The target is the UPF0102 protein EYQ05_04535 from Pseudomonadota.

Target sequence: MDKRLCNSRYKRRPPGSHHWSEDIAAEFLQRQGLVLLVTNYRNRTGEIDLIMSDDQTLVFVEVKQRRDSQFGRPEESVDIAKQAKLRRTAASYLQRNDRLQSWTCRFDVVAITGSPHAPVCRWIQNAFH

Starting binder sequence: QEEKAKDDPYEWAERVLKRALRALEILQEDFDQAEDPPEKKEYEKQVRNIAKSLEYLLKEVGDEDIAKEVKKILKELKKEASQ

Modelled complex:
Amino acid sequence: MDKRLCNSRYKRRPPGSHHWSEDIAAEFLQRQGLVLLVTNYRNRTGEIDLIMSDDQTLVFVEVKQRRDSQFGRPEESVDIAKQAKLRRTAASYLQRNDRLQSWTCRFDVVAITGSPHAPVCRWIQNAFH
Amino acid sequence: QEEKAKDDPYEWAERVLKRALRALEILQEDFDQAEDPPEKKEYEKQVRNIAKSLEYLLKEVGDEDIAKEVKKILKELKKEASQ
């Protein structure tokens, strides 16, 4: 009986570290009381991993996964070029959702280390502007 | 708002429910009333994602009145998404 663990999902998601880390981050933020709006938002300007609602604040989230938990700070690794791309992509999202333009916005990072069975999440609010 | 311990479960559930309803209202207004509304596919994705947050709330909430209300909302969202 060659029955693999039934970890298949109903969605077409590639198996891998990016998949589980984004799911873990979304669940973590929902536990903090945020509401999920979009996963993997993409357009011509770029991609945003998660878009969440925190009352009248749109929270654009970059999920970072590191296997090395001893050194470095994942939240410090969003470089300037990536930040600019995220800002442009967020602006594009707002243009397509006119009534959300009156909300405030912020950019957060969720840094994940460890394994899918024992993840460690660090939430950095307002990681950049 | 760093990571923190869970608040009073009732207050947490009420907060999540309010946030979900507010987001749904605004997204529906954009879809129904905007001059250049978002594509139906994108609207439905956002509604489904909000429903995921409500399903998580339902799994964690112990209050029967909140649970009943959330179930009612989820039923309505399914009906809307079925076209």

Every structure and outcome here is a computed prediction, and none rests on measurement.

## Candidate 1: Asn49His

The predicted outcome of Asn49His is a large loss of binding. In the binder's second helix, Asn49 lies against the target's strand residues Leu36 and Leu37 and hydrogen-bonds to the Leu37 backbone. Histidine yields no reliable model of the complex, perhaps because its ring cannot copy the small amide's bonding geometry. The starting design remains the template, the best design so far, on which each swap is made.

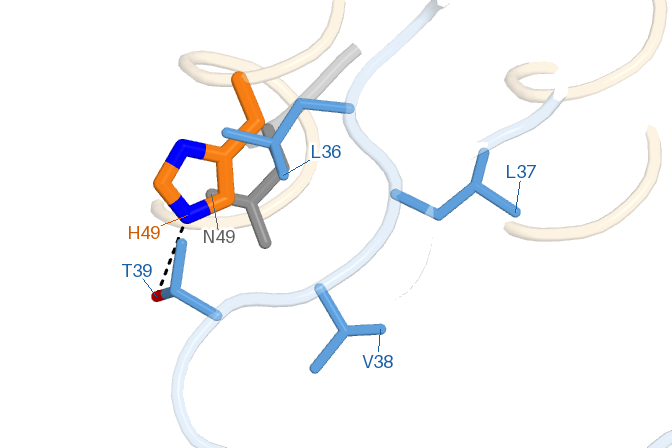
Asn49His near target Leu36 and Leu37, with the old side chain gray, the new one orange and target residues blue. The close-ups each come from a single predicted structure, whose polar contacts are dashed; the text follows the consensus of the predictions, so the two can differ.

## Candidate 2: Tyr56Leu

The modelled grip of the Tyr56Leu variant on the target tightens greatly. Leucine, further along the second helix, meets the same helical target residues as tyrosine, Gln30 and Arg31. Around it, binder Trp12 now packs against Arg31, Glu60 forms a salt bridge with that arginine, and the binder's Ser53 gains a backbone hydrogen bond to Gln30. The smaller side chain probably lets these surfaces settle together. This candidate becomes the template.

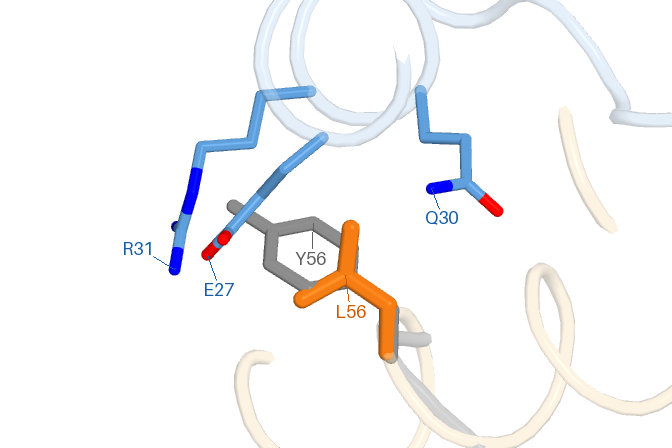
Tyr56Leu beside target Glu27, Gln30 and Arg31.

## Candidate 3: Gln46Met

If Gln46Met is engineered into this binder, the target is expected to find it a looser partner. Gln46, in the second helix, rests on target Val38 and hydrogen-bonds to Tyr93 and Asn97. Methionine touches Val38 and Tyr93 but makes neither bond, and binder Asp30 also loses contact with target Asp98. The site appears to need a polar tip as well as bulk, and Gln46 stays.

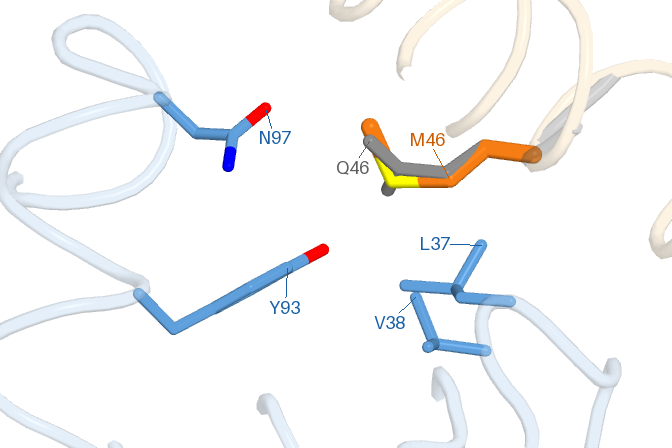
Gln46Met among target Val38, Tyr93 and Asn97.

## Candidate 4: Ser53Thr

Should the binder carry Ser53Thr, its predicted affinity for the target will rise. Both residues, in the second helix, pack against target Gln30 and Val35 and hydrogen-bond to Gln30 and the Leu36 backbone. The unchanged contacts do not explain the gain, though threonine's extra methyl group may fill space while its hydroxyl preserves the bonding. The template now carries Tyr56Leu + Ser53Thr.

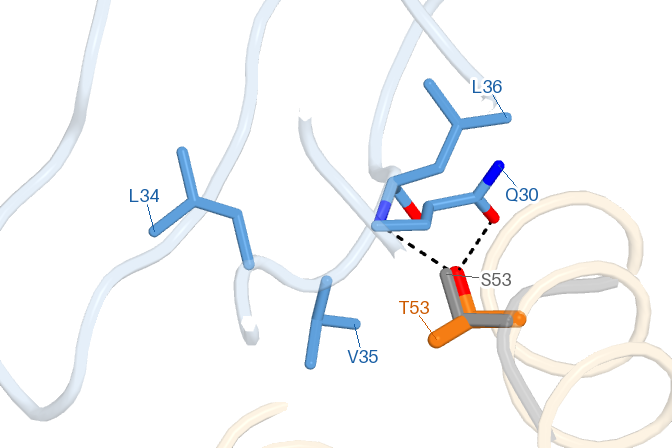
Ser53Thr next to target Gln30, Val35 and Leu36.

## Candidate 5: Glu29Gln

The computed outcome of Glu29Gln is no real change in binding. Glutamate and glutamine both lie against target Arg99 from the binder's first helix. Neighbouring Asp30 picks up a salt bridge to that arginine, while binder Glu60 loses its packing against target Arg31. A negative charge at position 29 seems dispensable. The swap is not kept.

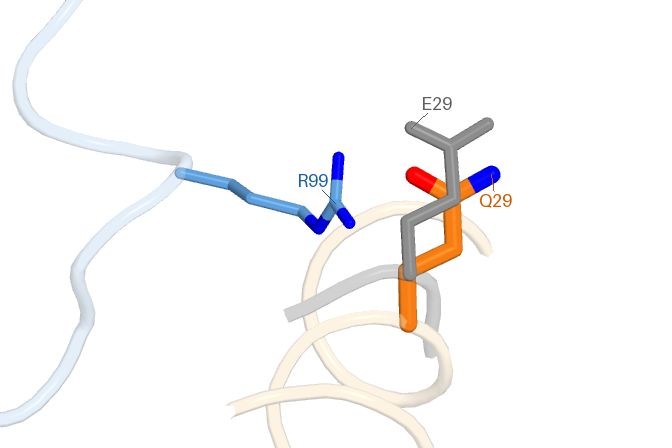
Glu29Gln alongside target Arg99.

## Candidate 6: Ile50Arg

The grip of the Ile50Arg variant is predicted to loosen sharply. Ile50, in the second helix, covers target Val35 and Leu37, and its backbone hydrogen-bonds to that of Leu36. With arginine, no dependable bound arrangement emerges. A long, charged side chain is probably too costly to bury on this hydrophobic strand, and the template keeps Ile50.

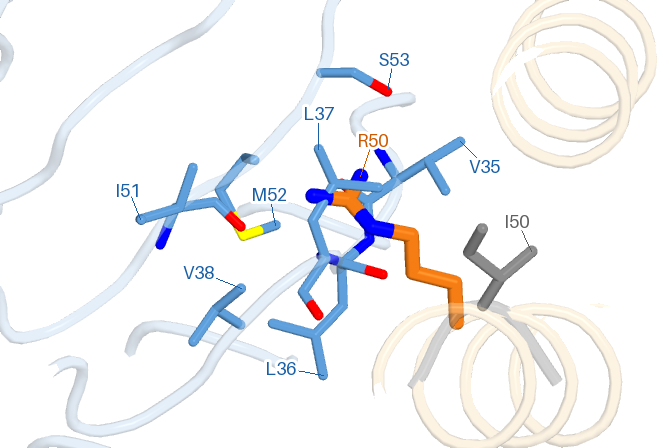
Ile50Arg, overlaid on the earlier design's pose, near target Val35, Leu36 and Leu37.

## Candidate 7: Arg22Tyr

With Arg22Tyr engineered into the binder, the target is expected to find it an essentially unchanged partner. Arg22, in the first helix, leans on target Trp103. Tyrosine retains that contact and also reaches target Gln56, while binder Glu42 loses its salt bridge to target Arg96. The aromatic ring brings no net advantage and is not adopted.

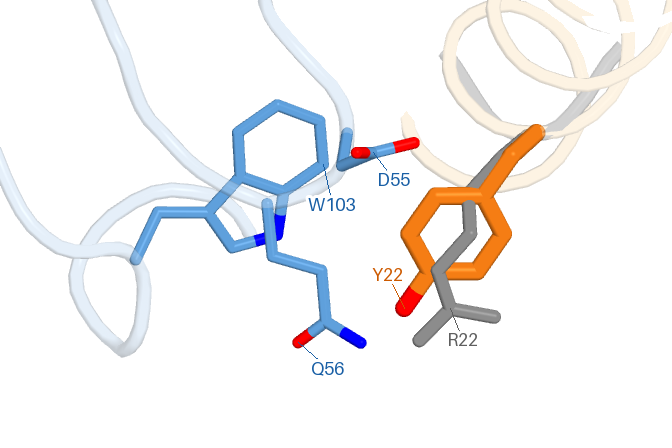
Arg22Tyr near target Gln56 and Trp103.

## Candidate 8: Ala20Asp

Should the binder carry Ala20Asp, its modelled affinity will fall steeply. The methyl group of Ala20 points from the first helix onto target Val35. The aspartate variant has no credible docked structure, plausibly because a larger, charged group is forced against a nonpolar surface and away from water. Ala20 stays.

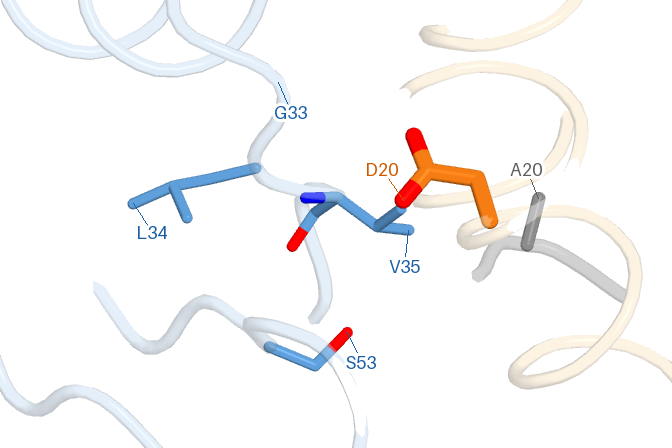
Ala20Asp, superimposed on the earlier design's pose, beside target Gly33, Leu34 and Val35.

## Candidate 9: Leu27Asp

The predicted outcome of Leu27Asp is little change in binding. From the first helix, Leu27 only grazes target Leu37, Asn97 and Leu100, and aspartate makes no lasting contact. Binder Ala20 slips off target Val35, and Asp30 loses its hydrogen bond to the backbone of target Asp98, though it also escapes that residue's like charge. Leucine seems to contribute little here, but it remains in the template.

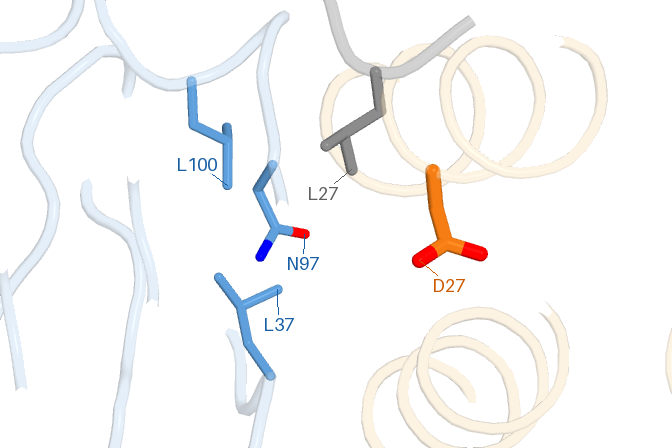
Leu27Asp facing target Leu37, Asn97 and Leu100.

## Candidate 10: Arg22Asn

The computed grip of the Arg22Asn variant neither tightens nor loosens. The shorter asparagine gives up arginine's contact with target Trp103, and binder Glu60 no longer packs against target Arg31. Since arginine, tyrosine and asparagine fare alike, position 22 probably supplies little binding energy. The template is unchanged.

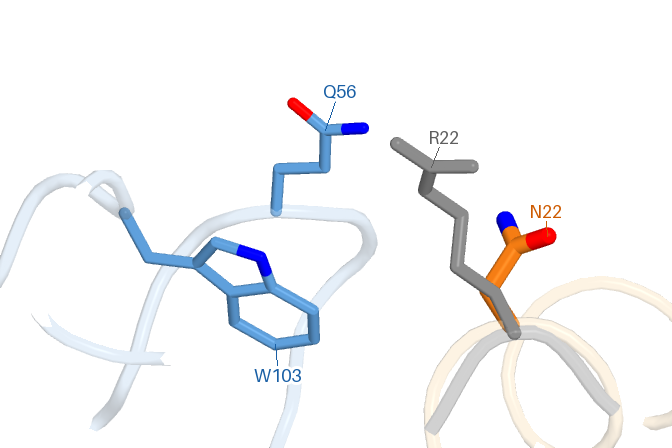
Arg22Asn near target Gln56 and Trp103.

## Candidate 11: Glu3Trp

If Glu3Trp is built into the binder, the target is predicted to hold it about as tightly as before. Glu3, in a loop near the binder's amino terminus, has no persistent partner. Tryptophan reaches target Phe28 and Arg31, and binder Trp12 adds a hydrogen bond to the backbone of target Gln30. The cost of ordering a flexible end may offset these additions. The swap is set aside.

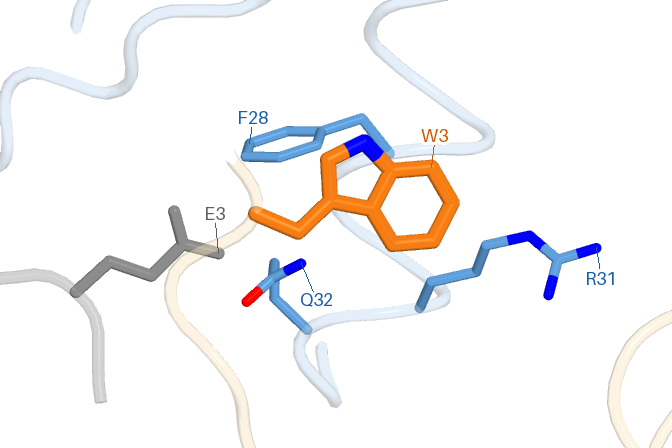
Glu3Trp by target Phe28, Arg31 and Gln32, with the old binder overlaid on the new pose.

## Candidate 12: Asp30Leu

Should the binder carry Asp30Leu, its affinity is expected to drop severely. Asp30, in the first helix, nestles against target Asn97, Asp98 and Arg99 and hydrogen-bonds to the backbone of Asp98 and Arg99. Leucine would remove the clash of like charges with Asp98, but it produces no trustworthy complex. The likely problem is that its side chain cannot accept hydrogen bonds. Asp30 is retained.

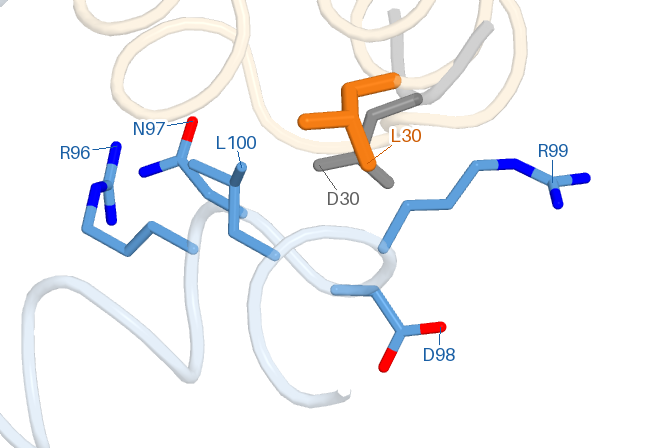
Asp30Leu, laid over the earlier design's pose, against target Asn97, Asp98 and Arg99.

## Candidate 13: Leu27Phe

The modelled outcome of Leu27Phe is a loss of binding. Phenylalanine presses on target Leu37 and Leu100, which leucine only brushes. However, binder Gln46 loses its packing against target Val38, and Asp30 its bond to the backbone of target Asp98. Aspartate at position 27 breaks that bond too, without penalty, so crowding by the ring is the likelier cause. Leu27 stays.

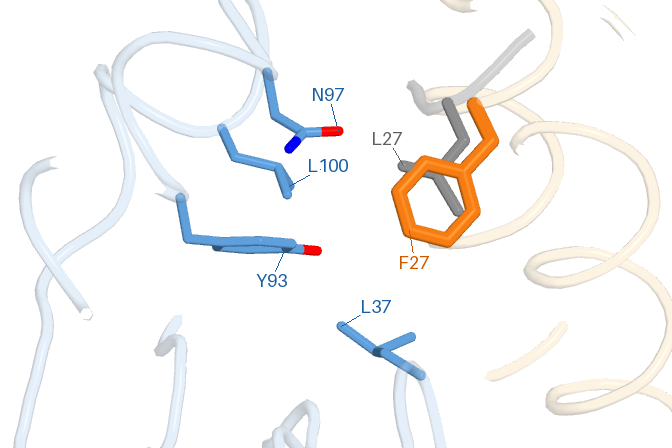
Leu27Phe among target Leu37, Tyr93, Asn97 and Leu100.

## Candidate 14: Asp30Glu

The predicted grip of the Asp30Glu variant stays much the same. Glutamate preserves the packing against target Asn97, Asp98 and Arg99 and the backbone hydrogen bonds, and it avoids the close approach of like charges. Binder Gln46 loses its bond to Asn97, and Glu60 its packing against target Arg31. Set beside leucine, this suggests that the carboxylate matters more than the exact length. The template keeps aspartate.

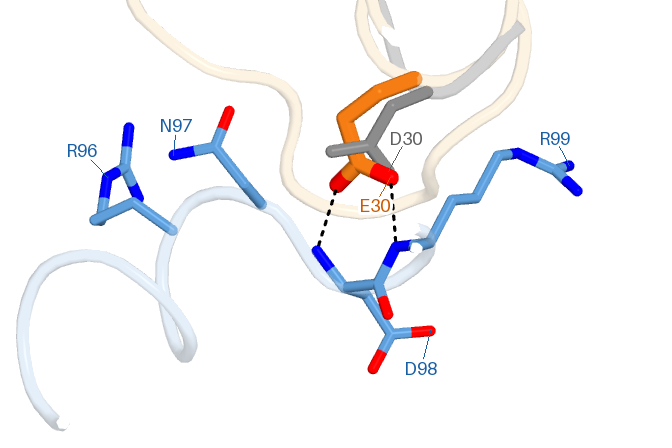
Asp30Glu beside target Asn97, Asp98 and Arg99.

## Candidate 15: Ile26Met

If Ile26Met is introduced, the target is expected to find the binder an unchanged partner. Ile26, in the first helix, sits against target Arg99, Leu100 and Trp103, and methionine meets the same residues. A flexible nonpolar chain apparently covers this patch as well as a branched one. The swap is not carried forward.

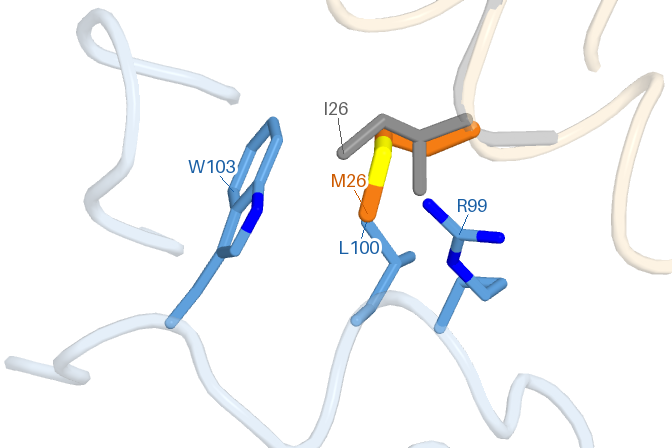
Ile26Met against target Arg99, Leu100 and Trp103.

## Candidate 16: Ile26Leu

Should the binder carry Ile26Leu, its computed affinity will hold steady. Leucine takes over isoleucine's contacts with target Arg99, Leu100 and Trp103. Together with the methionine result, this suggests that the patch accepts medium-sized hydrophobic groups with little regard for shape. Ile26 remains.

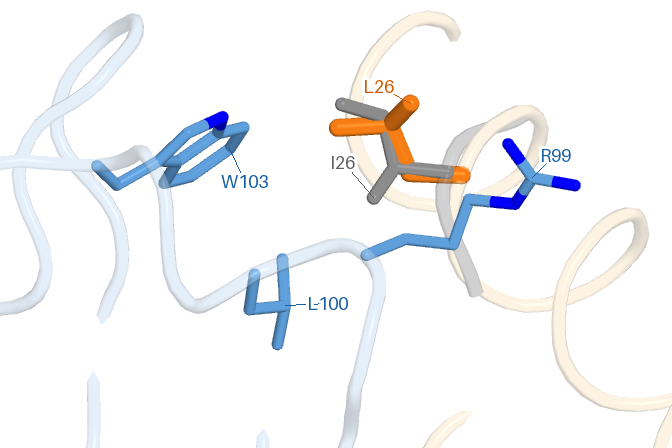
Ile26Leu against target Arg99, Leu100 and Trp103.

## Candidate 17: Leu56Lys

The predicted outcome of Leu56Lys is a heavy loss of binding. Leu56 packs against target Gln30 and Arg31, whereas lysine gives no convincing model of the complex. Its positive charge would lie near Arg31 and may be repelled. Leucine, compact and uncharged, suits the site better than either lysine or tyrosine and stays in the template.

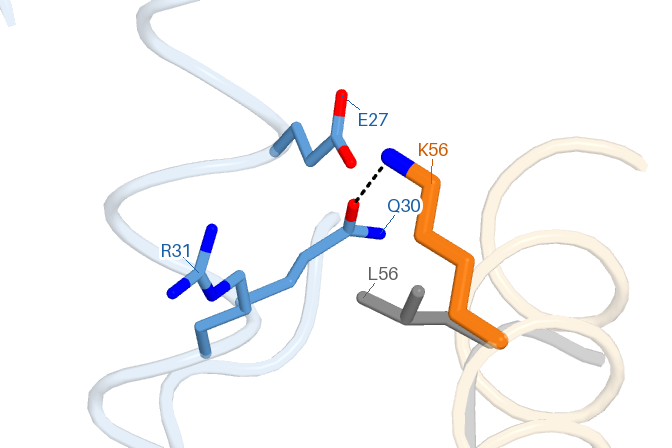
Leu56Lys beside target Glu27, Gln30 and Arg31.

## Candidate 18: Leu27Lys

The modelled grip of the Leu27Lys variant loosens. Lysine replaces leucine's glancing contacts with hydrogen bonds to target Tyr93 and Asn97. Binder Ala20 and Asp30 lose the same contacts as in the harmless Leu27Asp, so those losses do not explain the result. Like phenylalanine, lysine reaches further than leucine and may intrude on the region that binder Gln46 occupies. The swap is dropped.

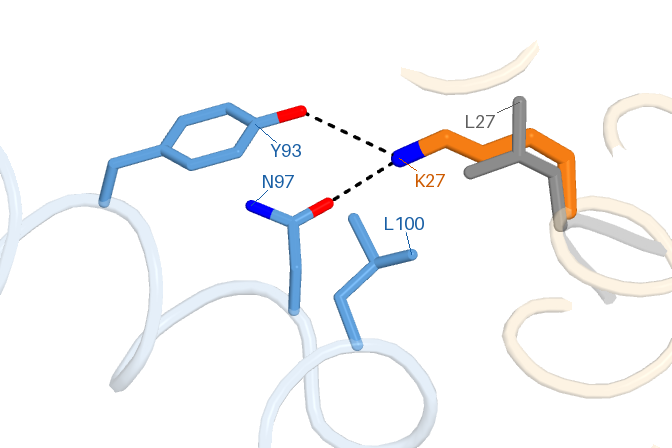
Leu27Lys near target Tyr93, Asn97 and Leu100, with the old binder overlaid on the new pose.

## Candidate 19: Asn49His

If Asn49His is engineered into the present template, the target is predicted to find it a far looser partner. Asn49 still packs against target Leu36 and Leu37 and bonds to the Leu37 backbone, and histidine again leaves the binding mode unresolved. The gains at positions 53 and 56 do not appear to compensate for losing the amide. Asn49 stays.

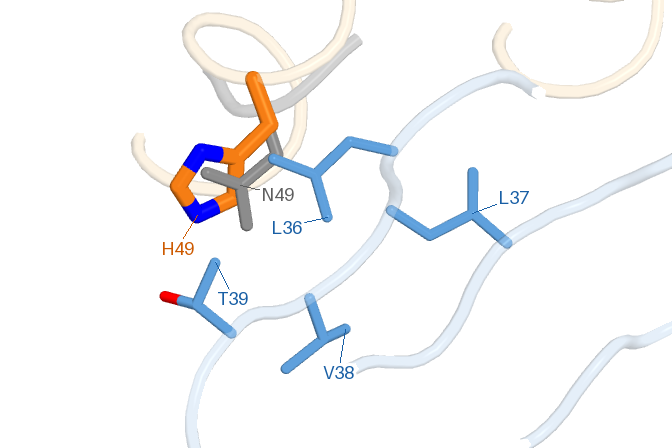
Asn49His near target Leu36, Leu37, Val38 and Thr39.

## What the predictions favor

The best design carries Tyr56Leu + Ser53Thr and is predicted to bind far better than the starting binder, with a confidently modelled interface.

Final binder sequence: QEEKAKDDPYEWAERVLKRALRALEILQEDFDQAEDPPEKKEYEKQVRNIAKTLELLLKEVGDEDIAKEVKKILKELKKEASQ

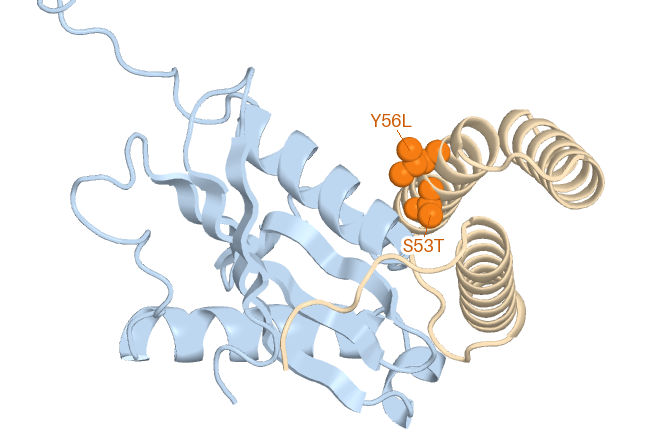
The final complex, with the target pale blue, the binder pale orange and the side chains that differ from the start as orange spheres.

Along the target strand from Val35 to Val38, the predictions favor close nonpolar packing combined with hydrogen bonds to the backbone. The binder supplies a small alanine at 20, a hydrophobic isoleucine at 50, an asparagine amide at 49 and, in preference to serine, threonine at 53. Against target Gln30 and Arg31, leucine is the favored residue at binder position 56, with Trp12 and Glu60 engaging the arginine alongside it.

Around target Tyr93 to Trp103, the models favor a hydrogen-bonding glutamine at binder position 46, a carboxylate at 30 and a medium-sized hydrophobic residue at 26. Binder positions 3, 22 and 29 tolerate the swaps tried without gaining from them.

The changes to avoid are charged residues like those tried at 20, 50 and 56, histidine at 49, nonpolar replacements at 30 and 46, and longer or bulkier side chains at 27. Added contacts alone do not bring a predicted gain, which comes instead from modest changes in size beside target Gln30.